Nanobody Design Against a Bradyrhizobium Neutral Endopeptidase

A glutamine stood out at the site studied here, projecting from a helix with acidic neighbours on one side and basic residues farther along on the other. It belonged to a neutral endopeptidase from Bradyrhizobium, possibly a single domain of that protein, and the binder was a 118-residue nanobody. All structures and binding outcomes below came from computational prediction, not from measurement.

Target sequence: MSDPVSTIFEKASVKQGTEMTEAILSIDAFIEGNNQRAPLQIIVFAPERTDQSEYACLVRAPSLLGPDKLIYGIDQEQAKSLAIGFVKRLLKDKRLVDGSGKALKF

Starting nanobody: QVQLVETGGGLVQPGGSLKLSCAASGSILSFDLVGWYRQAPGKQRELVATMSSDGDINSEDSVKGRFTISRDNAKNTVYLQMNSLKPEDTAVYYCNAATYLDGYKNYWGQGTQVTVSS

Modelled complex:
Amino acid sequence: MSDPVSTIFEKASVKQGTEMTEAILSIDAFIEGNNQRAPLQIIVFAPERTDQSEYACLVRAPSLLGPDKLIYGIDQEQAKSLAIGFVKRLLKDKRLVDGSGKALKF
Amino acid sequence: QVQLVETGGGLVQPGGSLKLSCAASGSILSFDLVGWYRQAPGKQRELVATMSSDGDINSEDSVKGRFTISRDNAKNTVYLQMNSLKPEDTAVYYCNAATYLDGYKNYWGQGTQVTVSS
């Protein structure tokens, strides 16, 4: 099993855990350009309550963001929707491929 | 100064329909998420439906198939079409818009009353 696991939004959006720290989206893929492929890993963690009575999702995408980013919402569903929208924006103009170079839908 | 103004609420019989409108004072495309929340007396405000800037929709299970969120970007207006209304849908309905691009912000309208009663 040599290919990186590639998880597209819809496949990963059903990852549920019993704890608030589990991932709700996981993308493990490559960005293709200039006949090269750069590894891409994105994780969106389940919303956690902040100390201001809001919710936040941690977004981890080291190659695109560097440091992790918190995306806030007034409730769990808003935080999730905004975080997923943020990831879509990060990937808007990117060509996503799996380990064999096959295009991934995004 | 973002302003959101809801219209279209009123009294309707069970099984009836209403269409709510939320007019924004600026471009609706400047928000990352728009939507509708509702609050019944003595209850917490709850999500009804949201729409992302790219058109992804999230709706509360109890309204799926009955309520439809939509928008008209040229008119800077978000809509909530409510069909097959039930007494349980009685609430004040609030328009919400949220951003993350320039810091997290939420904007709310004053609300419009929807009453479903015979």
């Amino acid at each position: 099993m040599s290919d990186p696991v590639s998880t597209i939004f819809e496949k990963a959006s059903v990852k549920q855990g019993t704890e608030m720290t589990e991932a709700i989206l996981s993308i493990d893929a490559f960005i293709e350009g200039n006949n090269q492929r750069a590894p891409l890993q994105i994780i969106v963690f389940a919303p956690e309550r902040t100390d201001q009575s809001e919710y936040a999702c941690l977004v981890r995408a080291p190659s695109l963001l560097g440091p992790d980013k918190l995306i806030y919402g007034i409730d769990q569903e808003q935080a999730k929707s905004l975080a997923i929208g943020f990831v879509k924006r990060l990937l808007k103009d990117k060509r996503l491929v799996d380990g064999s170079g096959k295009a991934l839908k995004f | 100064q973002v302003q959101l103004v809801e219209t279209g609420g009123g009294l309707v019989q069970p099984g009836g329909s209403l269409k709510l409108s939320c007019a924004a004072s600026g471009s609706i495309l400047s928000f990352d998420l728009v939507g509708w929340y509702r609050q019944a007396p003595g209850k917490q405000r709850e999500l009804v439906a949201t729409m992302s800037s790219d058109g992804d929709i999230n709706s509360e299970d109890s309204v799926k198939g009955r309520f439809t969120i939509s928008r008209d970007n040229a008119k800077n207006t978000v809509y909530l079409q409510m069909n097959s209304l039930k007494p349980e849908d009685t609430a004040v309905y609030y328009c919400n818009a949220a951003t993350y691009l320039d810091g997290y912000k939420n904007y709310w309208g004053q609300g419009t009353q929807v009453t479903v009663s015979s």

Residues were numbered sequentially along each chain, not by an antibody scheme. The glutamine, target Q78, was hydrogen-bonded to binder N96 and N106 in CDR3. Along the same helix, binder N58 bonded to E77, L33 lay against Q78, S81 and L82, Y100 covered L82, G85 and F86, D56 paired with K88, and L101 rested on R89. Beside the helix, binder Y104 lay on target strand residues E54, Y72 and G73. Framework Y37 and W108 met the target loop at I74, with Y37 also bonding to D75. Each round was compared with the reference, the best design up to that point.

1. L33W+L101V was predicted to be neutral. In CDR1, the bulkier W33 kept target Q78 and S81 but exchanged L82 for E77, while the shorter V101 in CDR3 hardly reached R89. Binder Y100 gained I71 and stopped packing against F86. The D56 salt bridge to target K88 disappeared, as did the hydrogen bond from Y104 to the I74 backbone. The interface was rearranged without net benefit, and the starting design remained the reference.

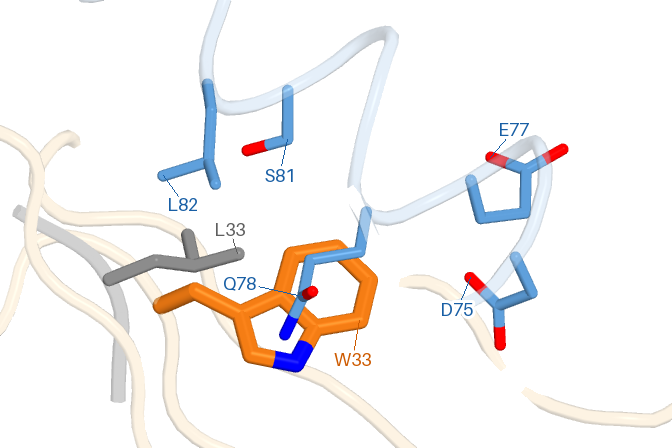
L33W near target E77, Q78, S81 and L82, with the old side chain in gray, the new one in orange and target residues in blue. Here and below, any dashes link polar atoms that lie close in one sampled model; the text counts only contacts that most of the models share.

2. With D32R+D54G+D56Y+Y104S, predicted binding was greatly reduced, and no reliable complex emerged. Binder D56 in CDR2 had paired with target K88, D32 and D54 had grazed L82 and K88 respectively, and Y104 had covered the strand residues. Removing acids near a basic surface and losing an aromatic ring could each have been costly, but their effects could not be separated.

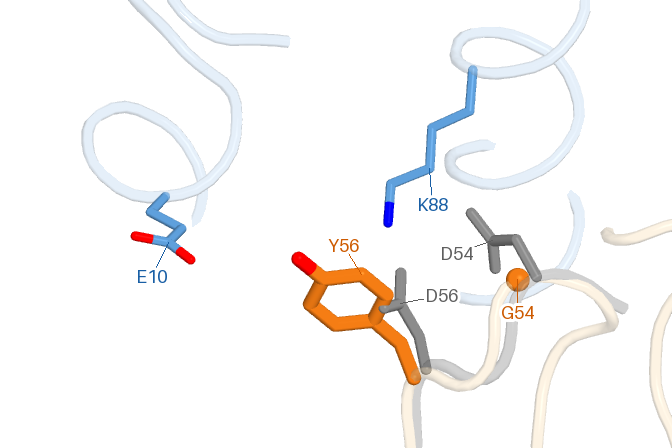
D56Y and D54G near target E10 and K88, with the variant laid onto the earlier design's pose.

3. N58T left predicted binding unchanged. The CDR2 asparagine had hydrogen-bonded to target E77, whereas the shorter threonine only brushed S81. That bond therefore seemed to contribute little in this design. The edit was not kept.

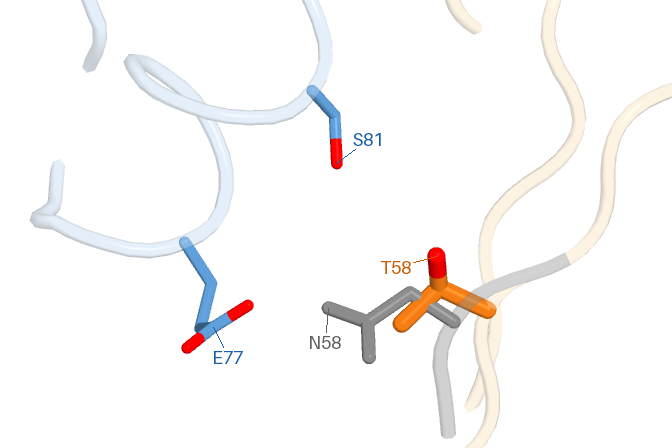
N58T beside target E77 and S81.

4. Y100W+Y104H, both in CDR3, was superior by the score and became the reference. Y100 had lain on target L82, G85 and F86 and bonded to the backbone of the last two. W100 gave up those bonds and packed against L82, F86 and R89. H104 kept Y72 and formed a hydrogen bond to target E54, but lost G73 and the I74 backbone. The broad indole may have suited the nonpolar helix face, and the imidazole the nearby acid, though neither edit could be credited alone.

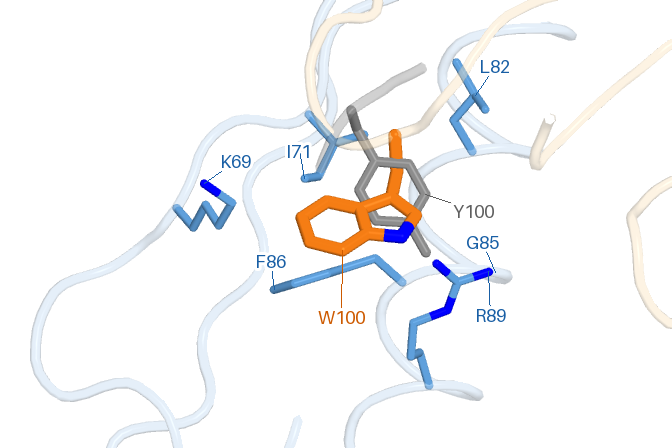
Y100W among target K69, I71, L82, G85, F86 and R89.

5. L101E increased predicted affinity and was carried forward. Neither the leucine, in this reference, nor the glutamate held a steady contact with the target, although neighbouring W100 gained contact with target K69. Direct contacts at position 101 thus did not explain the gain. An acid may have been better suited than an exposed leucine to the basic surroundings.

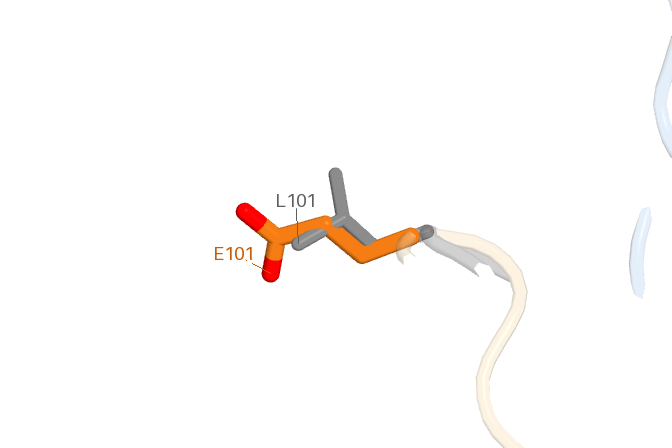
L101E, with the old binder laid onto the new pose and no target residue close enough to be drawn.

6. D54Y+N58P+N96F+A98V was far inferior by the score, and the model could not place it with confidence. The edits removed a salt bridge that binder D54 now made with target K88, along with the hydrogen bonds from N58 to E77 and from N96 to Q78. They also enlarged A98, which sat at the edge of contact with Q78 and L82. Lost polar partners, crowding or a proline-distorted backbone could all have contributed.

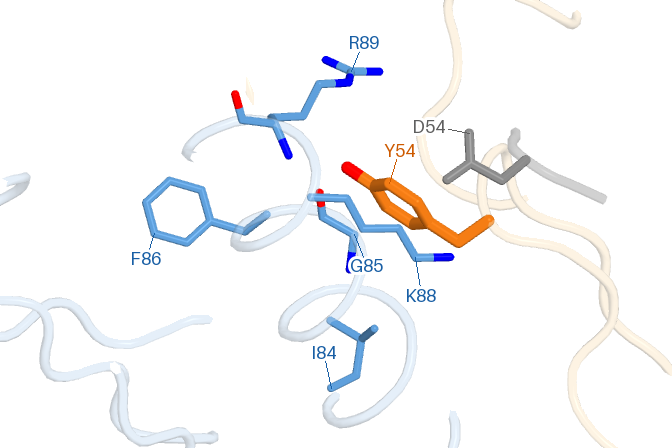
D54Y near target G85, K88 and R89, with the variant laid onto the earlier design's pose.

7. For H104F, predicted affinity was lower, so histidine stayed. The phenyl ring kept target E54 and Y72 and added G73, I74 and L82, but could not hydrogen-bond to E54. Elsewhere, binder E101 gained a salt bridge to R89, while W100 left K69 and I71. Wider contact at one position evidently did not offset the losses in this background.

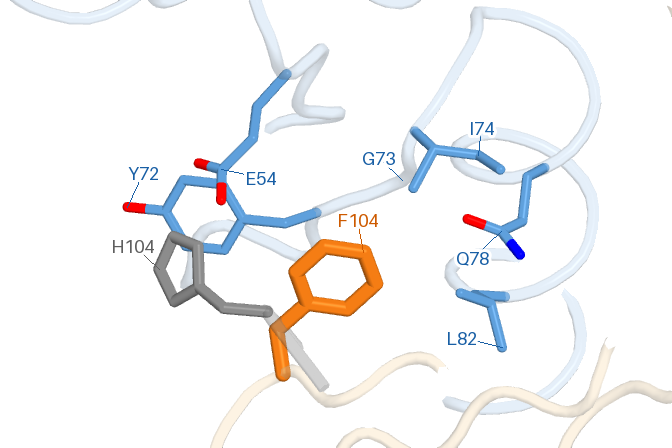
H104F among target E54, Y72, G73, I74, Q78 and L82.

8. D32T was predicted to be deleterious. In the reference, this CDR1 aspartate formed a salt bridge with target R89. Threonine packed against L82 instead, and that nonpolar contact was apparently a poor substitute for the charge pair.

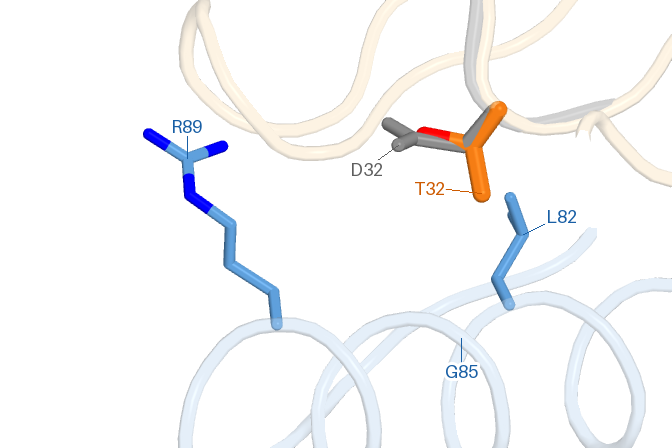
D32T near target L82, G85 and R89.

9. Predicted affinity decreased sharply with D32E. Although it kept the charge, glutamate lay against target L82 and G85 and no longer paired with R89. Binder W100 gained G85 and lost K69. The extra methylene probably put the carboxylate in an unsuitable place, a reminder that matching charge does not guarantee matching geometry.

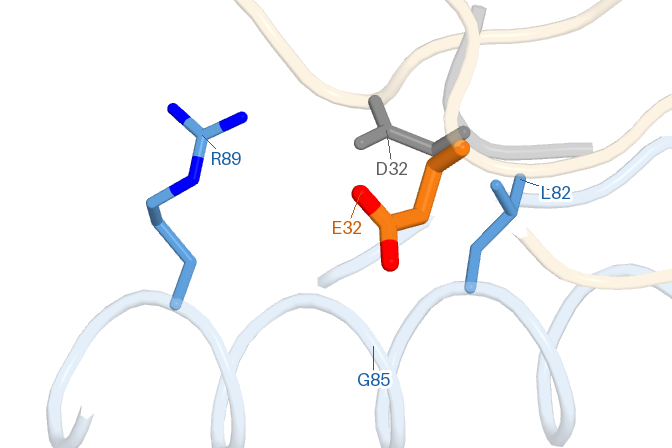
D32E near target L82, G85 and R89.

10. The binder edit D54E made no appreciable difference to predicted binding. Aspartate in CDR2 had formed a salt bridge with target K88, and glutamate simply packed against that lysine. The longer acid was tolerated here but was not adopted.

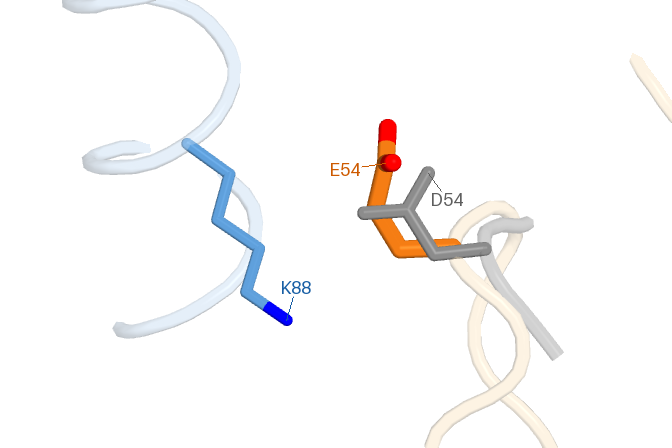
Binder D54E beside target K88.

11. D32K+L33F+N58R+W100L was predicted to be strongly deleterious and yielded no trustworthy pose. K32 put a positive charge where aspartate had paired with target R89, and L100 shrank the side chain that had covered K69, I71, L82 and F86. The edits also replaced the leucine on the Q78–L82 stretch and the asparagine bonded to E77. Repulsion and lost packing were plausible causes, but none was isolated.

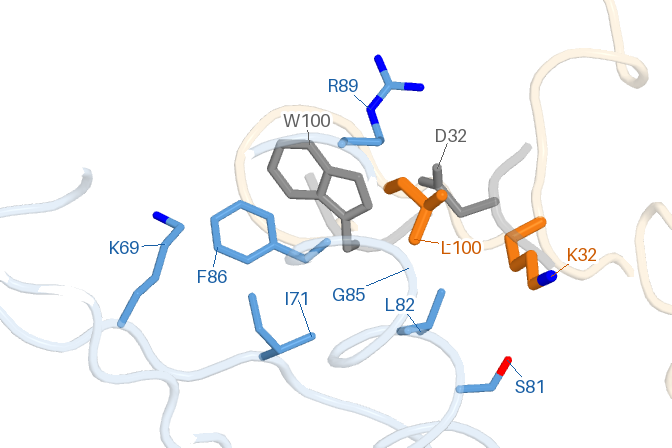
W100L and D32K near target K69, I71, L82, F86 and R89.

12. L33M lowered predicted affinity by a large margin. Methionine touched the same target residues as leucine, Q78, S81 and L82, and binder L47 even gained contact with E77. The contacts did not account for the drop. Shape or flexibility may have mattered, though not size alone, since tryptophan had been tolerated alongside L101V in round 1.

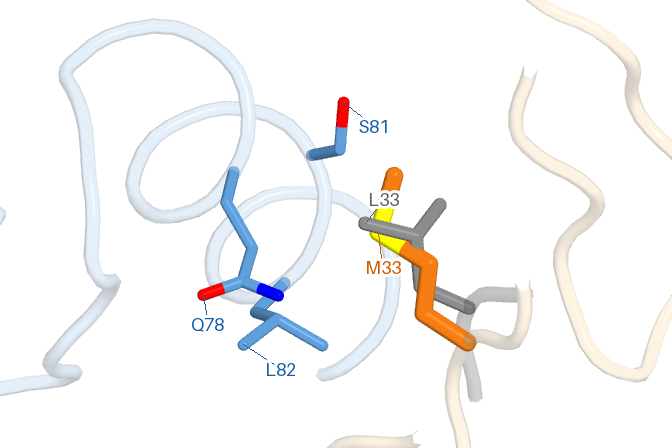
L33M against target Q78, S81 and L82.

13. With D32N+S53A+D102G+H104F, predicted binding was improved, and all four edits entered the reference. N32 lost the salt bridge to target R89 and only skimmed L82 and R89, while binder E101 took up the pairing with the arginine. F104 gave up the hydrogen bond to target E54 and covered E54, Y72, G73 and I74. Position 53 in CDR2 and position 102 in CDR3 had no stable target contact before or after. Binder W100 left K69 and I71 but bonded to the L82 backbone, Y37 packed against D75, and D54 lost its bridge to K88. Because H104F alone had lowered predicted affinity, the gain depended on at least one accompanying edit, though which one was unresolved.

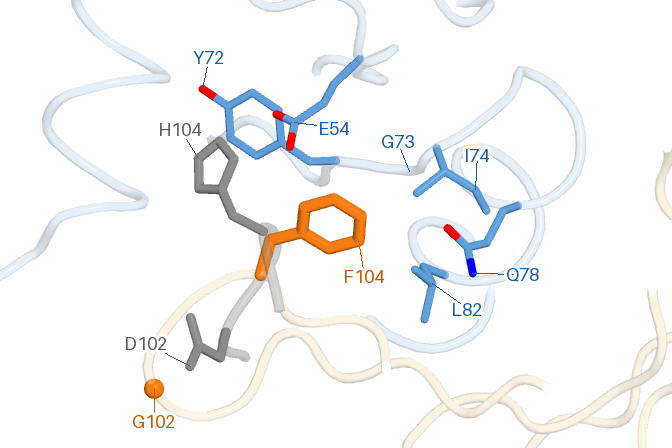
H104F and D102G, shown with target E54, Y72, G73, I74, Q78 and L82.

14. Predicted affinity was much lower for N58A+E101R, which had no dependable binding arrangement. Alanine removed the hydrogen bond to target E77, and arginine replaced the acid paired with target R89. Since losing the E77 bond had cost little in round 3, the charge reversal was the likelier cause, although that comparison involved a different substitution and an earlier reference.

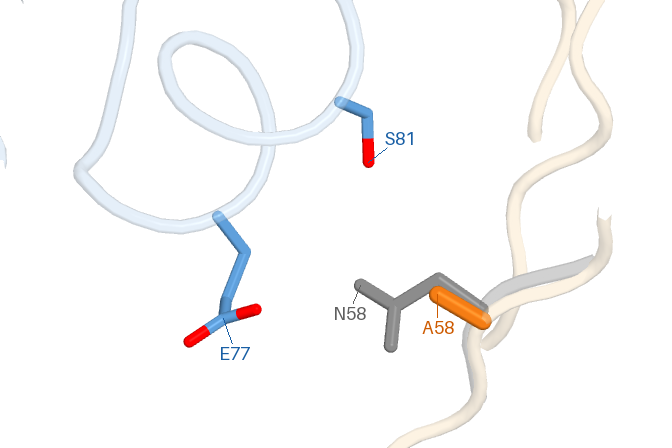
N58A near target E77 and S81, with the variant laid onto the earlier design's pose.

15. D54E, made on the updated reference, was predicted to be beneficial and was kept. Binder D54 had by now only marginal contact with target K88, whereas glutamate packed against K88 and reached R89 to form a salt bridge. The same edit had been neutral in round 10, when D54 already had a charged partner and D32 engaged R89. Its extra reach appeared to become useful once those pairings were gone.

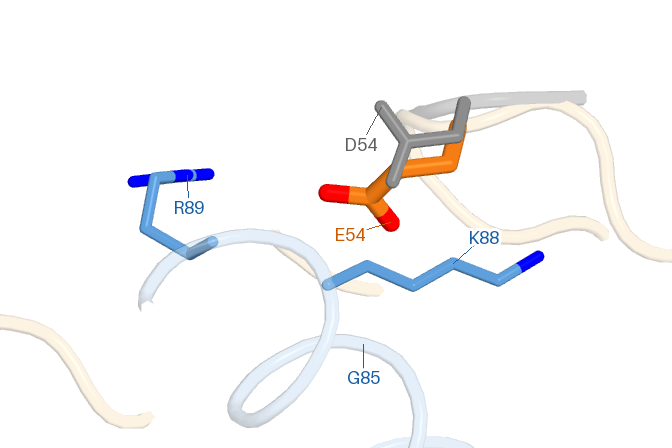
Binder D54E near target G85, K88 and R89.

16. N106Q was inferior by the score. The CDR3 asparagine had hydrogen-bonded to target Q78, but glutamine lay against I74 instead. The amide was retained, so its longer tether probably spoiled the geometry of the bond.

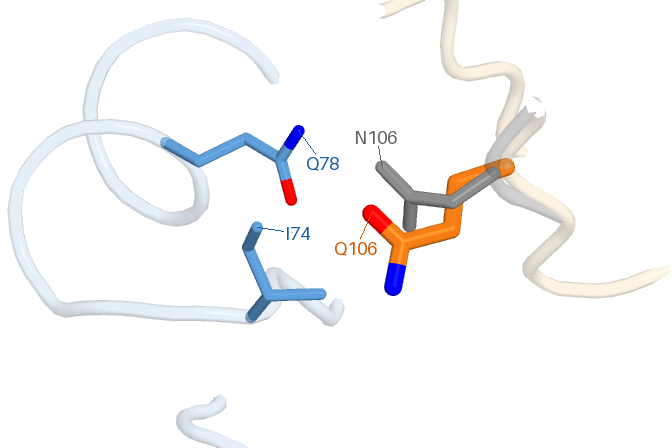
N106Q beside target I74 and Q78.

17. E101T caused a steep decrease in predicted affinity, with no convincing pose. Threonine, short and uncharged, could not reproduce the salt bridge to target R89. Earlier designs had docked with leucine or valine here, so the dependence on glutamate seemed to have developed as the surrounding interface changed.

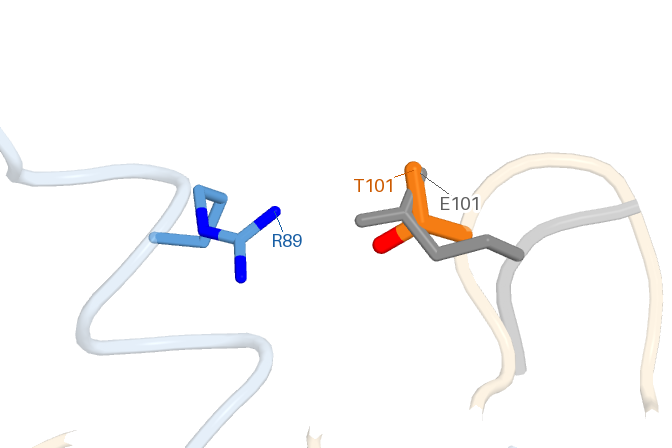
E101T near target R89, with the variant laid onto the earlier design's pose.

18. Under N96D, predicted binding was severely reduced, and the complex could not be modelled reliably. Asparagine had hydrogen-bonded to target Q78. Aspartate is nearly the same size but lacks the amide donor, and it may have placed an uncompensated charge inside the interface.

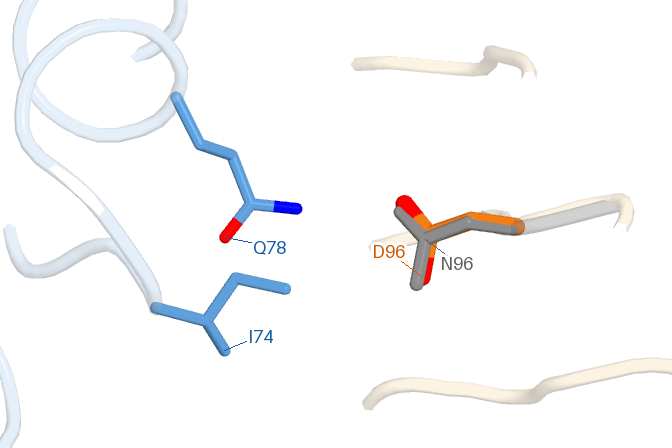
N96D near target I74 and Q78, with the variant laid onto the earlier design's pose.

19. L33E was predicted to be highly deleterious and also left the pose uncertain. Leucine had packed against target Q78, S81 and L82. A carboxylate there would probably have shed water without finding a positive partner. The reference was retained.

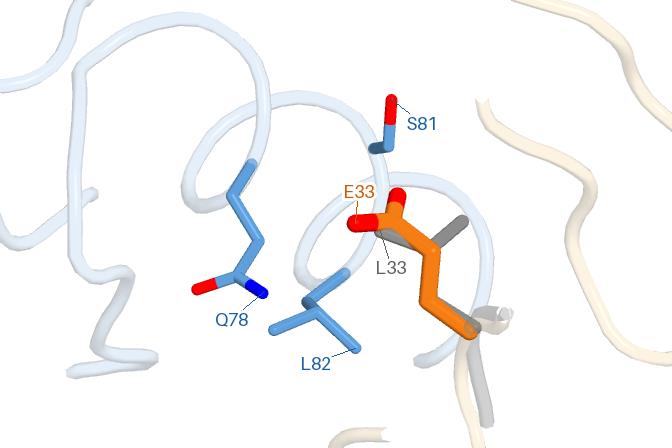
L33E near target Q78, S81 and L82, with the variant laid onto the earlier design's pose.

The best design overall was the one from round 15. It differed from the start by D32N+S53A+D54E+Y100W+L101E+D102G+Y104F, had a confidently modelled interface, and was far superior by the score.

Final nanobody: QVQLVETGGGLVQPGGSLKLSCAASGSILSFNLVGWYRQAPGKQRELVATMSAEGDINSEDSVKGRFTISRDNAKNTVYLQMNSLKPEDTAVYYCNAATWEGGFKNYWGQGTQVTVSS

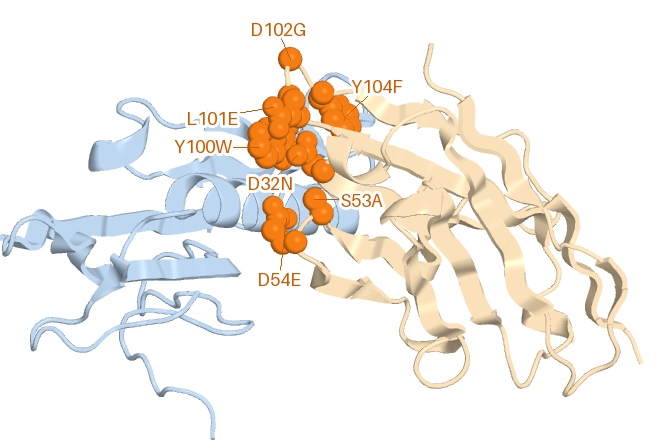
The whole final complex, with the target in pale blue, the binder in pale orange and side chains that differ from the start as orange spheres.

At the basic end of the target helix, the predictions favored acids with the right reach: binder E54 and E101 for R89, and D56 for K88. Around target Q78 they favored short, neutral amides at binder positions 96 and 106. The helix face was best served by leucine at 33 against Q78, S81 and L82, and by tryptophan at 100 against L82, F86 and R89, although the tryptophan was never tested alone. Binder A98 also packed against L82.

Target E54, Y72, G73 and I74 accommodated a ring at binder position 104, with phenylalanine favored only in combination with other edits. Framework Y37 and W108 met the I74–D75 loop in both the starting and final designs but were never varied. The bond from binder N58 to target E77 appeared dispensable in the one round that isolated it.

The predictions argued against methionine or glutamate at binder position 33, threonine or glutamate at 32, aspartate at 96, glutamine at 106, and loss of the acid at 101 once it had paired with R89. Positive side chains facing R89 also seemed best avoided, though they appeared only in combined edits. Near this target's basic patch, the preferred side chain depended on both its length and which neighbours already supplied a charge partner.